# Swapping side chains on a minibinder for a DUF3108 protein

The binder covers a broad surface of strands and loops on its target, a DUF3108 domain-containing protein from Bacteroidota. This surface mixes methionines, branched side chains and aromatic rings with polar groups and several lysines. The binder itself has 84 residues and four helices. Every structure and outcome described here is a computational prediction, and none comes from an experiment.

Target sequence: MRSTFLLASFIGLLSNASLAQDCNNFYFLQKNKTVEMTIFNKKGEANGKQVYTISDVTNSGDLITGTVNSEMFDKKGKSIAKGHSQIVCNGGVMMIDMTMQLPQQQQEQFAKADVKADKIYIEYPNNMKIGDQLKDATLNMDIDNAGMKQNINMVTSNRSVAAKESVTTTAGTWDCFKITYKSKVTVKTMGIGMPFNIEGTEWFAPGFGIVKTESKYGGTAITAIK

Starting binder: DLVAAIAQALAIFLGSVGLYPLYFIIQDVVDEDEDGEKVYDILVKYVQGGEVNLTEEEEKQIMKFFKKVEKKIKKEMEEEEEEE

Backbone model:
Amino acid sequence: MRSTFLLASFIGLLSNASLAQDCNNFYFLQKNKTVEMTIFNKKGEANGKQVYTISDVTNSGDLITGTVNSEMFDKKGKSIAKGHSQIVCNGGVMMIDMTMQLPQQQQEQFAKADVKADKIYIEYPNNMKIGDQLKDATLNMDIDNAGMKQNINMVTSNRSVAAKESVTTTAGTWDCFKITYKSKVTVKTMGIGMPFNIEGTEWFAPGFGIVKTESKYGGTAITAIK
Amino acid sequence: DLVAAIAQALAIFLGSVGLYPLYFIIQDVVDEDEDGEKVYDILVKYVQGGEVNLTEEEEKQIMKFFKKVEKKIKKEMEEEEEEE
């Protein structure tokens, strides 16, 4: 009886410890890794993909920075966008630059434009627990291209760790935190605003990153790793 | 030009990595609008930073497309309010 109780307690402790994040072991912070994320419509059909490649990793004390290049393909396989951004890990906290969501080539088109951006990271802290409320993330970018004024405002809020569960895709199986959130996106151009609200769910795997997302519009999932 | 500015804003919706809900709204309008594929090709040029000179016909097509996108967004926002 005593030996069985001790074994059960020992197994429980080991399971909790295995969920800790370590910046050196994050998959998206390893050079030359490529990940394909398929975009699925609300019927579950493949409707495009995003391909991420880690081209460089730099290490400065407790800070590890990965350079991420991305390419988006539409449902017909046409390359429509490329992106370039950073993923940062500091002390086990994974931080994703919100500008990663914006087209890089469009900003190169406006090389003479005045661009002001408050870079705010979306954070995935170490040692998350069910019921945790995660920090809000806000991006506000002002663009003035020779009098053509645009503003991009994105607020991701109400970030809640709702569950722990296993997620299986064609690329693997991960133990994940299920995180629910609300995002308000407003694009203003020449005084005309186009607001959009998203209620979404993401599945974050410690040591890997976002494996799956869902909303009423469809979702994404990691479908290949190379 | 106002129509060019609107097209650039729609291109942000189309080409923003990780904003896939907006990508789907654009794709739905592409499928519903008789000029949708033509407008889509113009928007892709804006995403890719290409120089775009719009004809009067293309401006009308973009404005029609934009009004459909705006209508879908407004409908989605109204449905969210009713669920509260």
């Amino acid at each position: 009886m005593r030996s069985t109780f001790l074994l059960a307690s020992f197994i429980g402790l080991l399971s909790n410890a295995s969920l800790a994040q370590d910046c050196n072991n994050f998959y998206f912070l390893q050079k030359n890794k490529t990940v394909e994320m398929t975009i699925f419509n609300k019927k579950g059909e493949a409707n495009g993909k995003q391909v991420y490649t880690i081209s460089d990793v730099t290490n400065s004390g407790d800070l590890i920075t990965g350079t991420v290049n991305s390419e988006m393909f539409d449902k017909k396989g046409k390359s429509i966008a490329k992106g370039h951004s950073q993923i940062v890990c500091n002390g086990g906290v994974m931080m994703i630059d919100m500008t990663m969501q914006l087209p890089q080539q469009q900003q190169e088109q406006f090389a003479k434009a005045d661009v002001k951006a408050d870079k705010i990271y979306i954070e995935y802290p170490n040692n998350m627990k069910i019921g945790d409320q995660l920090k809000d993330a806000t991006l506000n970018m002002d663009i003035d291209n020779a009098g053509m004024k645009q503003n991009i405002n994105m607020v991701t809020s109400n970030r809640s760790v709702a569950a722990k569960e296993s997620v299986t895709t064609t690329a693997g199986t991960w133990d994940c935190f299920k995180i629910t959130y609300k995002s308000k996106v407003t694009v203003k151009t020449m005084g005309i605003g186009m607001p959009f609200n998203i209620e979404g769910t993401e599945w974050f795997a410690p040591g890997f990153g976002i494996v799956k997302t869902e909303s009423k519009y469809g979702g994404t999932a990691i479908t290949a790793i190379k | 030009d106002l129509v060019a500015a609107i097209a650039q804003a729609l291109a942000i919706f189309l080409g923003s990595v990780g904003l896939y809900p907006l990508y789907f709204i654009i794709q739905d309008v592409v499928d519903e609008d008789e000029d949708g594929e033509k407008v889509y090709d113009i928007l892709v040029k804006y995403v890719q930073g290409g120089e775009v000179n719009l004809t009067e016909e293309e401006e009308k097509q973009i404005m029609k497309f934009f009004k459909k996108v705006e209508k879908k967004i407004k409908k989605e926002m109204e449905e969210e309010e009713e669920e509260e």

Each variant is made from the running best, initially the starting binder. Swaps are always in the binder, whose residues are spelled out (isoleucine 12), while three-letter names (Val187) belong to the target.

Variant 1. Isoleucine 12 to glutamine and tyrosine 23 to aspartate come together. The isoleucine touches Ile152 and Val187; the tyrosine lies against Met72 and Asp74 and hydrogen-bonds to the Asn47 and Lys75 backbones. These swaps are predicted to disfavor binding. Glutamine finds a hydrogen bond to Gln150, but aspartate has no steady partner. Lost nonpolar packing probably outweighs the new bond.

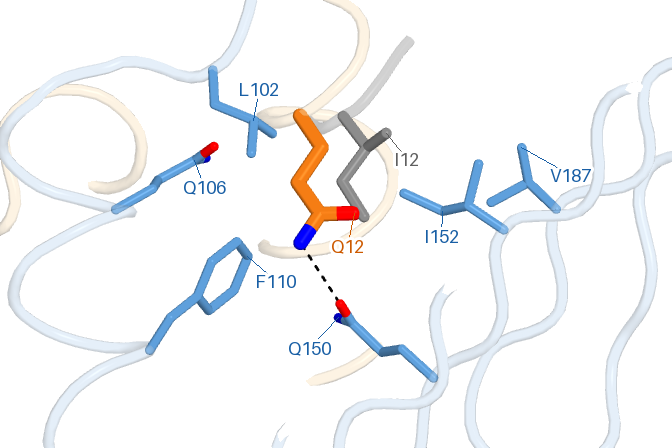
Isoleucine 12 to glutamine near Gln150, Ile152 and Val187, with the old side chain gray, the new one orange and target residues blue. Throughout, dashed lines are the polar contacts of just the one model drawn; the discussion ignores those that don't recur across predictions.

Variant 2. The swaps are alanine 5 to valine, alanine 9 to serine, phenylalanine 13 to aspartate and glutamate 37 to arginine. Both alanines touch Thr189, the phenylalanine meets Val187 and Met194, and the glutamate pairs with Lys76. Against the running best, predicted binding is weaker. Valine stays on Thr189, but serine and aspartate lose contact, and arginine puts positive charge beside Lys76. Both lost packing and repulsion may contribute.

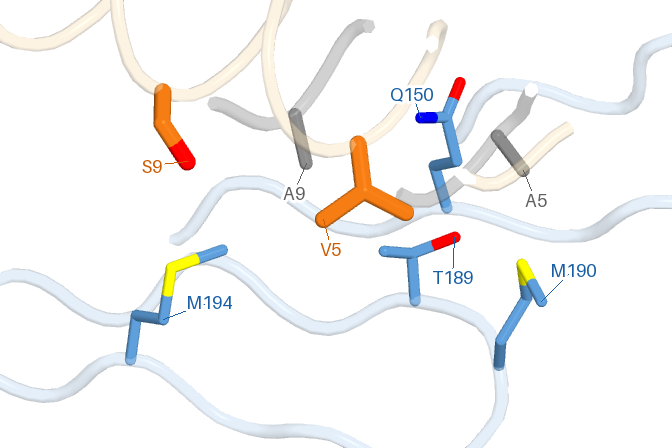
Alanine 5 to valine and alanine 9 to serine near Thr189 and Met190, with the old binder overlaid on the new pose.

Variant 3. Alanine 9 to isoleucine and phenylalanine 66 to tyrosine change residues touching Thr189 and Met194, respectively. Glutamate 76 to methionine and glutamate 80 to tyrosine replace salt-bridge partners of Lys216. The modelled binder holds the target more firmly and becomes the running best. Isoleucine adds Ile192, tyrosine 66 keeps Met194, and methionine meets Phe196 and Tyr217. Tyrosine 80 lies along Asn197, Ile198, Glu199 and Tyr217, hydrogen-bonding to the Glu199 backbone. Broader packing plausibly helps, though no swap can be credited alone.

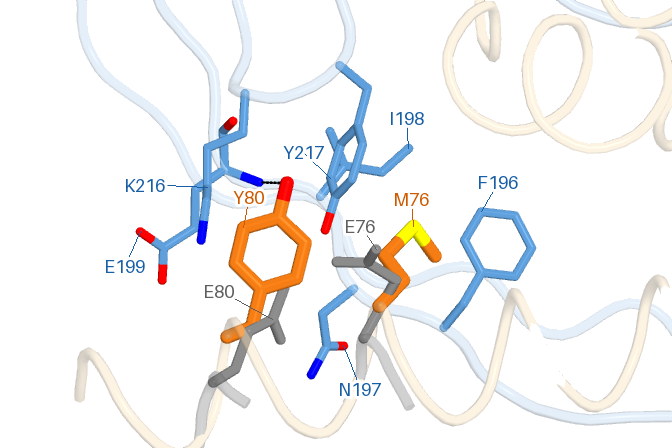
Glutamate 80 to tyrosine and glutamate 76 to methionine near Phe196, Glu199, Lys216 and Tyr217.

Variant 4. Isoleucine 9 to valine shortens a side chain on Thr189 and Ile192, while tyrosine 40 to leucine replaces a hydrogen-bond partner of Asp74. The pair is computed to disfavor binding. Valine touches Thr189 and Gly193, and leucine only grazes Asp74. Leucine has no hydroxyl to offer that carboxylate, a likely cost.

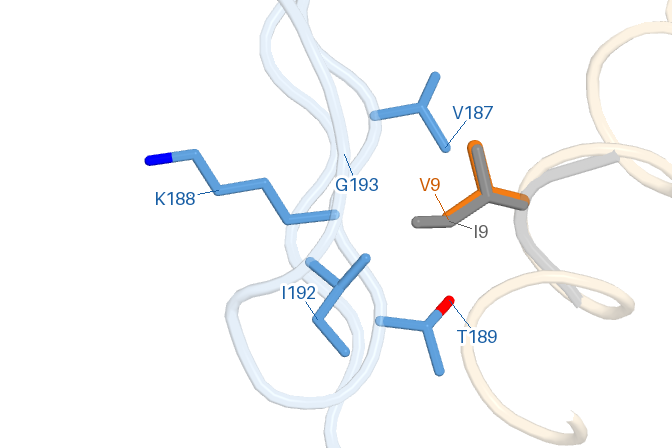
Isoleucine 9 to valine near Thr189, Ile192 and Gly193.

Variant 5. Isoleucine 9 to valine, again at Thr189 and Ile192, now accompanies leucine 22 to isoleucine, at Phe196. Predicted binding is equivalent to that of the running best, which stays. Valine touches Lys188, Thr189 and Gly193, and isoleucine 22 keeps Phe196. Both conservative swaps seem tolerated, which points to position 40 as the trouble in variant 4.

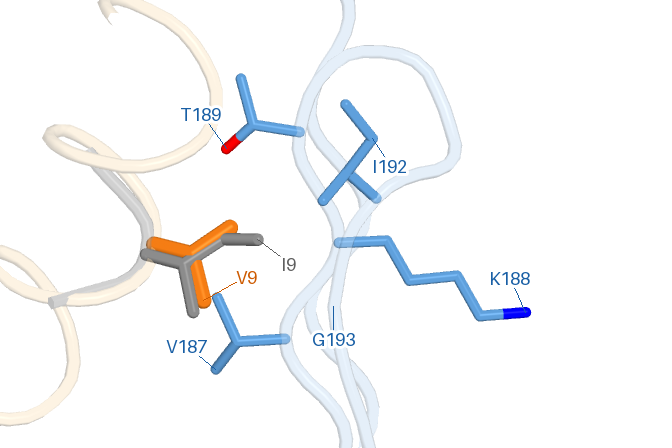
Isoleucine 9 to valine beside Lys188, Thr189 and Gly193.

Variant 6. Isoleucine 9 to valine is paired with valine 17 to proline. Valine 17, in a loop, touches Gln50 and hydrogen-bonds through its backbone to Gln50 and Gln101. The binder is expected to hold the target more firmly, and both swaps carry forward. Valine 9 sits as in variant 5. Proline keeps Gln50 and now rests against Gln101 without the hydrogen bond, while glutamine 8 gains a bond to Asn145. Comparison with variant 5 suggests proline contributes, though its contacts do not clearly explain why.

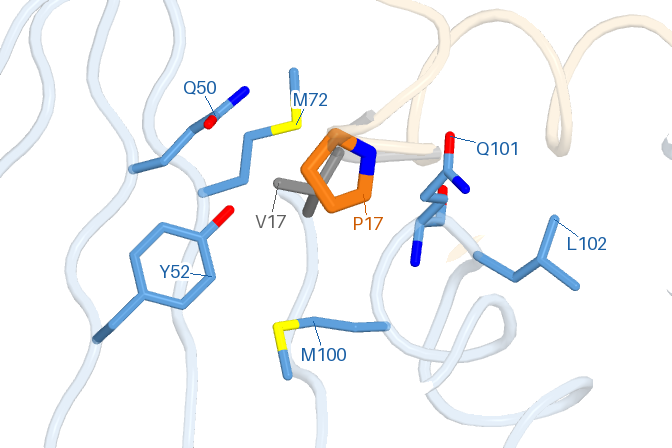
Valine 17 to proline near Gln50, Tyr52 and Gln101.

Variant 7. The swaps are alanine 5 to methionine, glutamate 37 to lysine, glycine 49 to leucine and glutamate 83 to aspartate. The alanine touches Thr189 and Met190, the glycine brushes Gln105, and the glutamates pair with Lys76 and Lys216, respectively. The set is predicted to disfavor binding strongly. The binder shifts, methionine's backbone bonds to Gln150, and the other new residues have no lasting contacts. Broken salt bridges and crowding at position 5 are plausible causes.

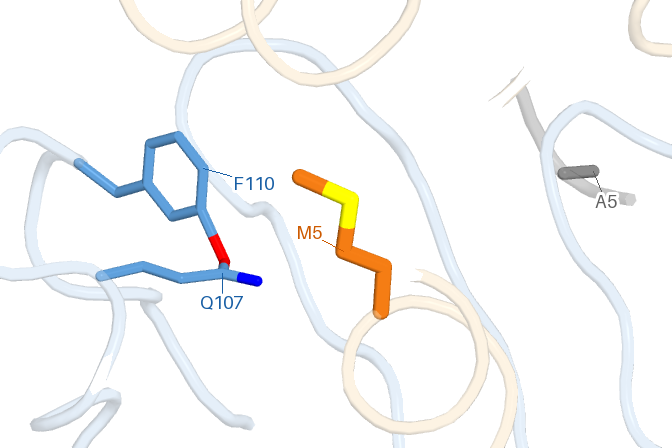
Alanine 5 to methionine with Gln107 and Phe110, the old binder overlaid on the new pose.

Variant 8. Tyrosine 40 to asparagine and glutamate 83 to asparagine replace the partners of Asp74 and Lys216, respectively. Computed binding is far weaker than for the running best. Neither asparagine engages the target, probably because both are too short. As in variant 4, losing tyrosine 40 accompanies a decline, although here a salt bridge goes too.

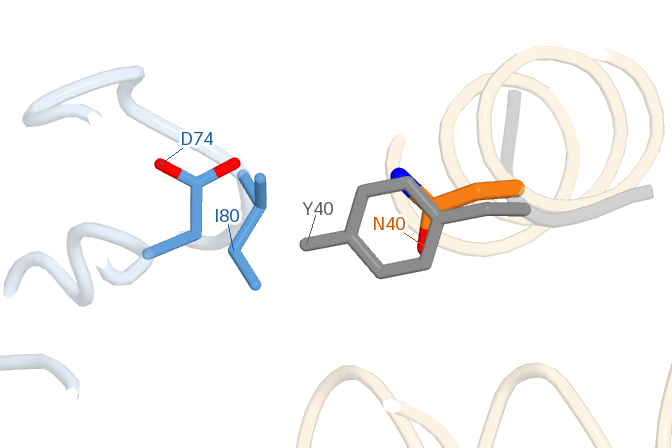
Tyrosine 40 to asparagine near Asp74 and Ile80.

Variant 9. Phenylalanine 13 to alanine changes a residue on Val187 and Phe196, and leucine 14 to glutamate changes one on Ile80. The modelled binder holds the target much less firmly. Alanine falls out of contact, while glutamate stays against Ile80. The pair likely leaves a gap on one hydrophobic patch and presses a charge onto another.

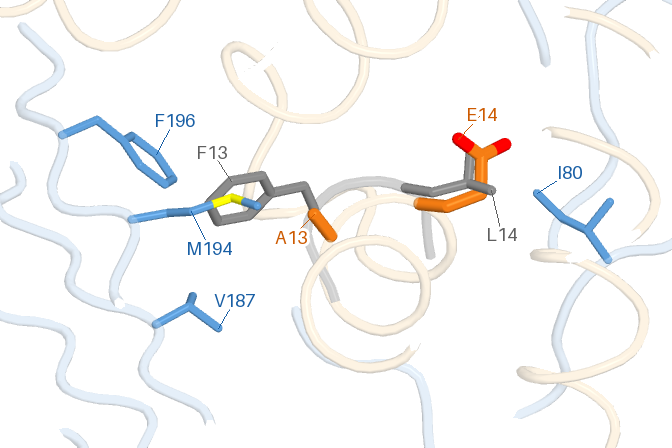
Phenylalanine 13 to alanine and leucine 14 to glutamate with Ile80, Val187, Met194 and Phe196.

Variant 10. Isoleucine 73 to glycine comes with tyrosine 80 to glutamine. The isoleucine touches Met194, and the tyrosine meets Glu199 and Tyr217. The swaps are expected to disfavor binding. Glycine hardly reaches Phe196, while glutamine touches Asn197 and bonds to its backbone. Glycine gives up packing and tends to destabilize helices, either of which could matter here.

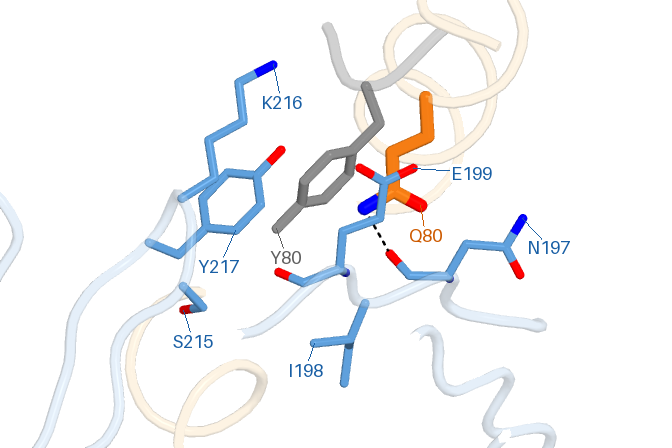
Tyrosine 80 to glutamine near Asn197, Glu199 and Tyr217.

Variant 11. Glutamate 79 to lysine replaces a hydrogen-bond partner of Tyr217, and tyrosine 80 to lysine replaces the ring on Glu199 and Tyr217. Predicted binding is equivalent, so the running best stays. Lysine 79 sits near the like-charged Lys216, and lysine 80 has no steady partner. The contacts do not explain this tolerance, but tyrosine 80 appears dispensable, casting suspicion on the glycine in variant 10.

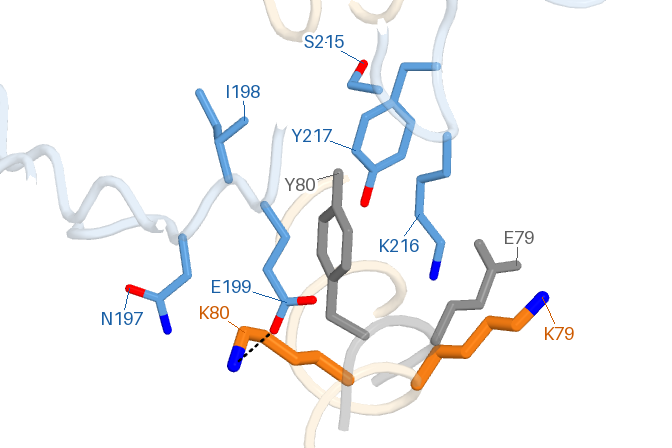
Tyrosine 80 to lysine and glutamate 79 to lysine near Glu199, Lys216 and Tyr217.

Variant 12. The swaps are proline 17 to glutamate, proline 21 to valine, glutamine 27 to arginine and glutamate 70 to methionine. Proline 17 touches Gln50 and Gln101, proline 21 meets Ile198 and Tyr217, the glutamine skims Asn47, Asp74 and Lys75, and the glutamate touches Met194. The binder is predicted to hold the target less firmly. Glutamate 17 bonds to Ser70, positions 21 and 70 keep their partners, and arginine approaches Lys75 and Lys76. Repulsion there may contribute, as may losing the prolines.

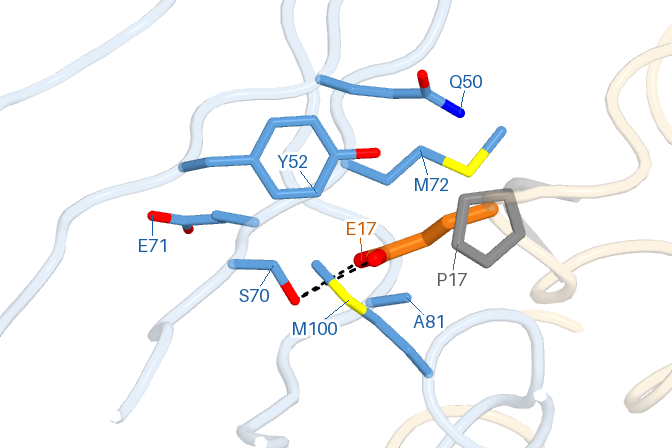
Proline 17 to glutamate near Gln50, Ser70 and Met72.

Variant 13. Serine 16 to tryptophan and glycine 49 to asparagine alter loop residues that lightly touch Gln101 through Pro103 and Gln105, respectively. The pair is computed to disfavor binding. Tryptophan reaches Thr99, Leu102, Leu139, Ile152 and Met154 and bonds to the Met100 backbone, while asparagine only brushes Gln105. Binder positions 4, 8 and 12 lose contacts, so fitting the large ring may disturb the first helix.

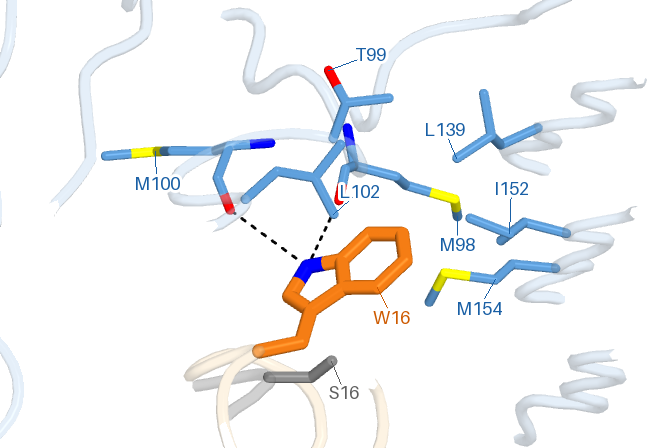
Serine 16 to tryptophan among Thr99, Leu102, Leu139, Ile152 and Met154.

Variant 14. Isoleucine 6 to tyrosine changes a residue grazing Ile192, and proline 17 to isoleucine changes one on Gln50 and Gln101. Modelled binding is equivalent, and neither swap is kept. Tyrosine rests on Ile192, while isoleucine 17 touches Gln50, Met72, Ala81 and Lys82 and restores the backbone bond to Gln101. These additions may make up for whatever proline supplies.

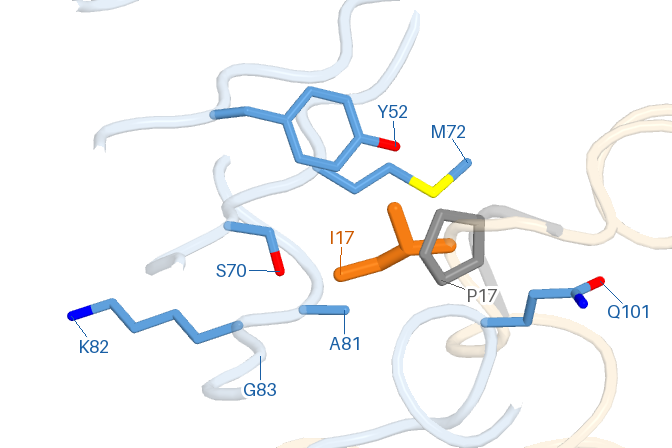
Proline 17 to isoleucine near Met72, Ala81, Lys82 and Gln101.

Variant 15. Glycine 15 to phenylalanine comes with glycine 18 to proline. Glycine 15 skims Met72, Ala81, Leu102 and Pro103, and glycine 18 bonds backbone to backbone with Gln101. The binder is expected to hold the target far less firmly. Phenylalanine meets Ile80 and Pro103, and proline touches Gln101 without the bond. Proline lacks an amide hydrogen, and both swaps add bulk where a close approach may require glycine.

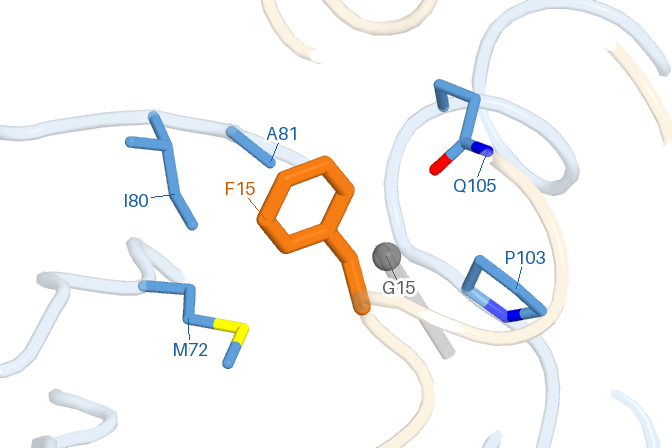
Glycine 15 to phenylalanine near Ile80, Ala81 and Pro103.

Variant 16. Leucine 2 to lysine accompanies phenylalanine 24 to asparagine. The leucine touches Ile192, and the phenylalanine lies among Ile39, Phe40, Asn41, Asn47 and Tyr217. The swaps are predicted to favor binding, and both join the running best. Lysine keeps Ile192, while asparagine hydrogen-bonds to Asn47 and the backbones of Phe40 and Tyr217. An amide can satisfy polar groups that a ring merely covers, a likely benefit, though neither swap is tested alone.

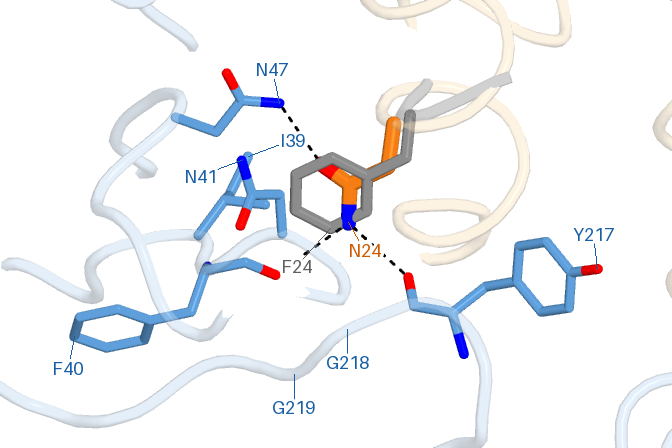
Phenylalanine 24 to asparagine among Phe40, Asn41, Asn47 and Tyr217.

Variant 17. Leucine 22 to isoleucine is paired with glutamate 79 to aspartate. The leucine touches Phe196 and Ile198; the glutamate pairs with Lys42 and hydrogen-bonds to Lys216 and Tyr217. Computed binding is equivalent, leaving the running best unchanged. Isoleucine keeps only Phe196, and aspartate keeps the hydrogen bonds but loses Lys42, suggesting that this salt bridge adds little.

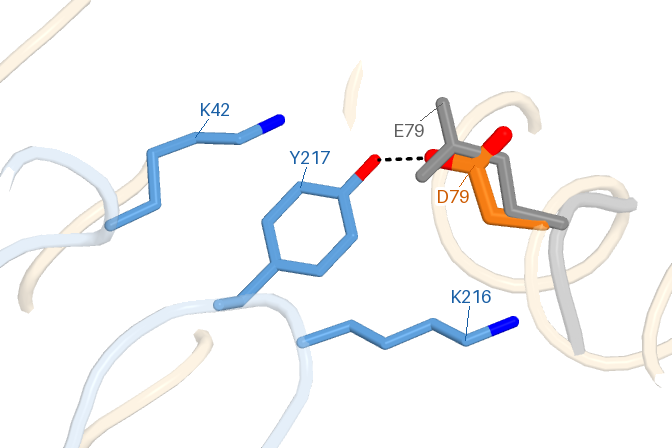
Glutamate 79 to aspartate with Lys42, Lys216 and Tyr217.

Variant 18. The swaps are lysine 2 to isoleucine, isoleucine 6 to methionine, leucine 22 to isoleucine and glutamate 84 to asparagine. The first two positions touch Ile192, the leucine meets Phe196 and Ile198, and the glutamate pairs with Lys182 near Glu199. The modelled binder holds the target about as firmly, and the running best stays. Isoleucine 2 keeps Ile192, methionine grazes it, and isoleucine 22 keeps Phe196. Asparagine hydrogen-bonds to Lys182 and Glu199, perhaps balancing a lost attraction against a relieved repulsion.

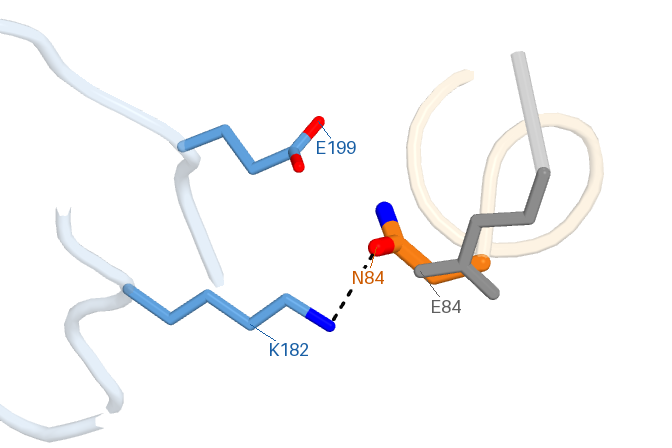
Glutamate 84 to asparagine with Lys182 and Glu199.

The best design overall is variant 16, with a confidently modelled interface and far better predicted binding than the start. It carries lysine 2, valine 9, proline 17, asparagine 24, tyrosine 66, methionine 76 and tyrosine 80.

Final binder: DKVAAIAQVLAIFLGSPGLYPLYNIIQDVVDEDEDGEKVYDILVKYVQGGEVNLTEEEEKQIMKFYKKVEKKIKKMMEEYEEEE

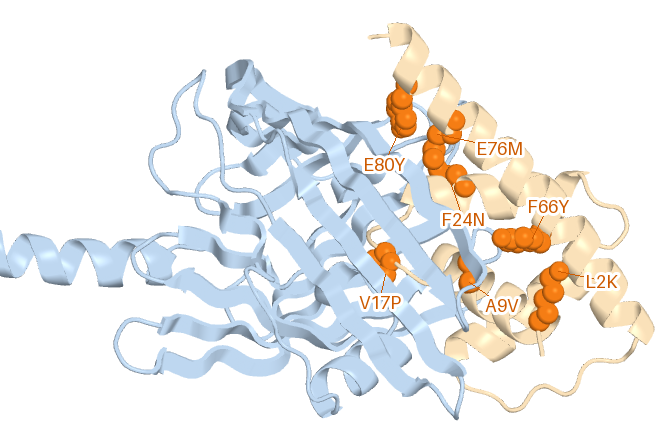
The final complex, with the target pale blue, the binder pale orange and side chains that differ from the start as orange spheres.

Because the swaps come in groups, what this target wants at each position remains an inference. The predictions favor nonpolar side chains along the stretch from Val187 to Phe196: valine or isoleucine at binder position 9, isoleucine at 12 and 73, phenylalanine at 13, and leucine or isoleucine at 22. Leucine 14 similarly suits Ile80. Around the binder's first loop, they favor glycines at 15 and 18, a small residue at 16, and proline or isoleucine at 17.

At polar sites, the predictions favor matched partners: asparagine 24 for Asn47 and nearby backbone, tyrosine 40 for Asp74, and glutamates 37 and 83 for Lys76 and Lys216. Tyrosines 20 and 23 combine packing with hydrogen bonds, although position 20 is untested. Binder positions 2, 6, 79, 80 and 84 appear more forgiving. The changes to avoid are positive charge beside Lys75 and Lys76, acids on hydrophobic patches, trimming the anchoring side chains, and added bulk around the first loop.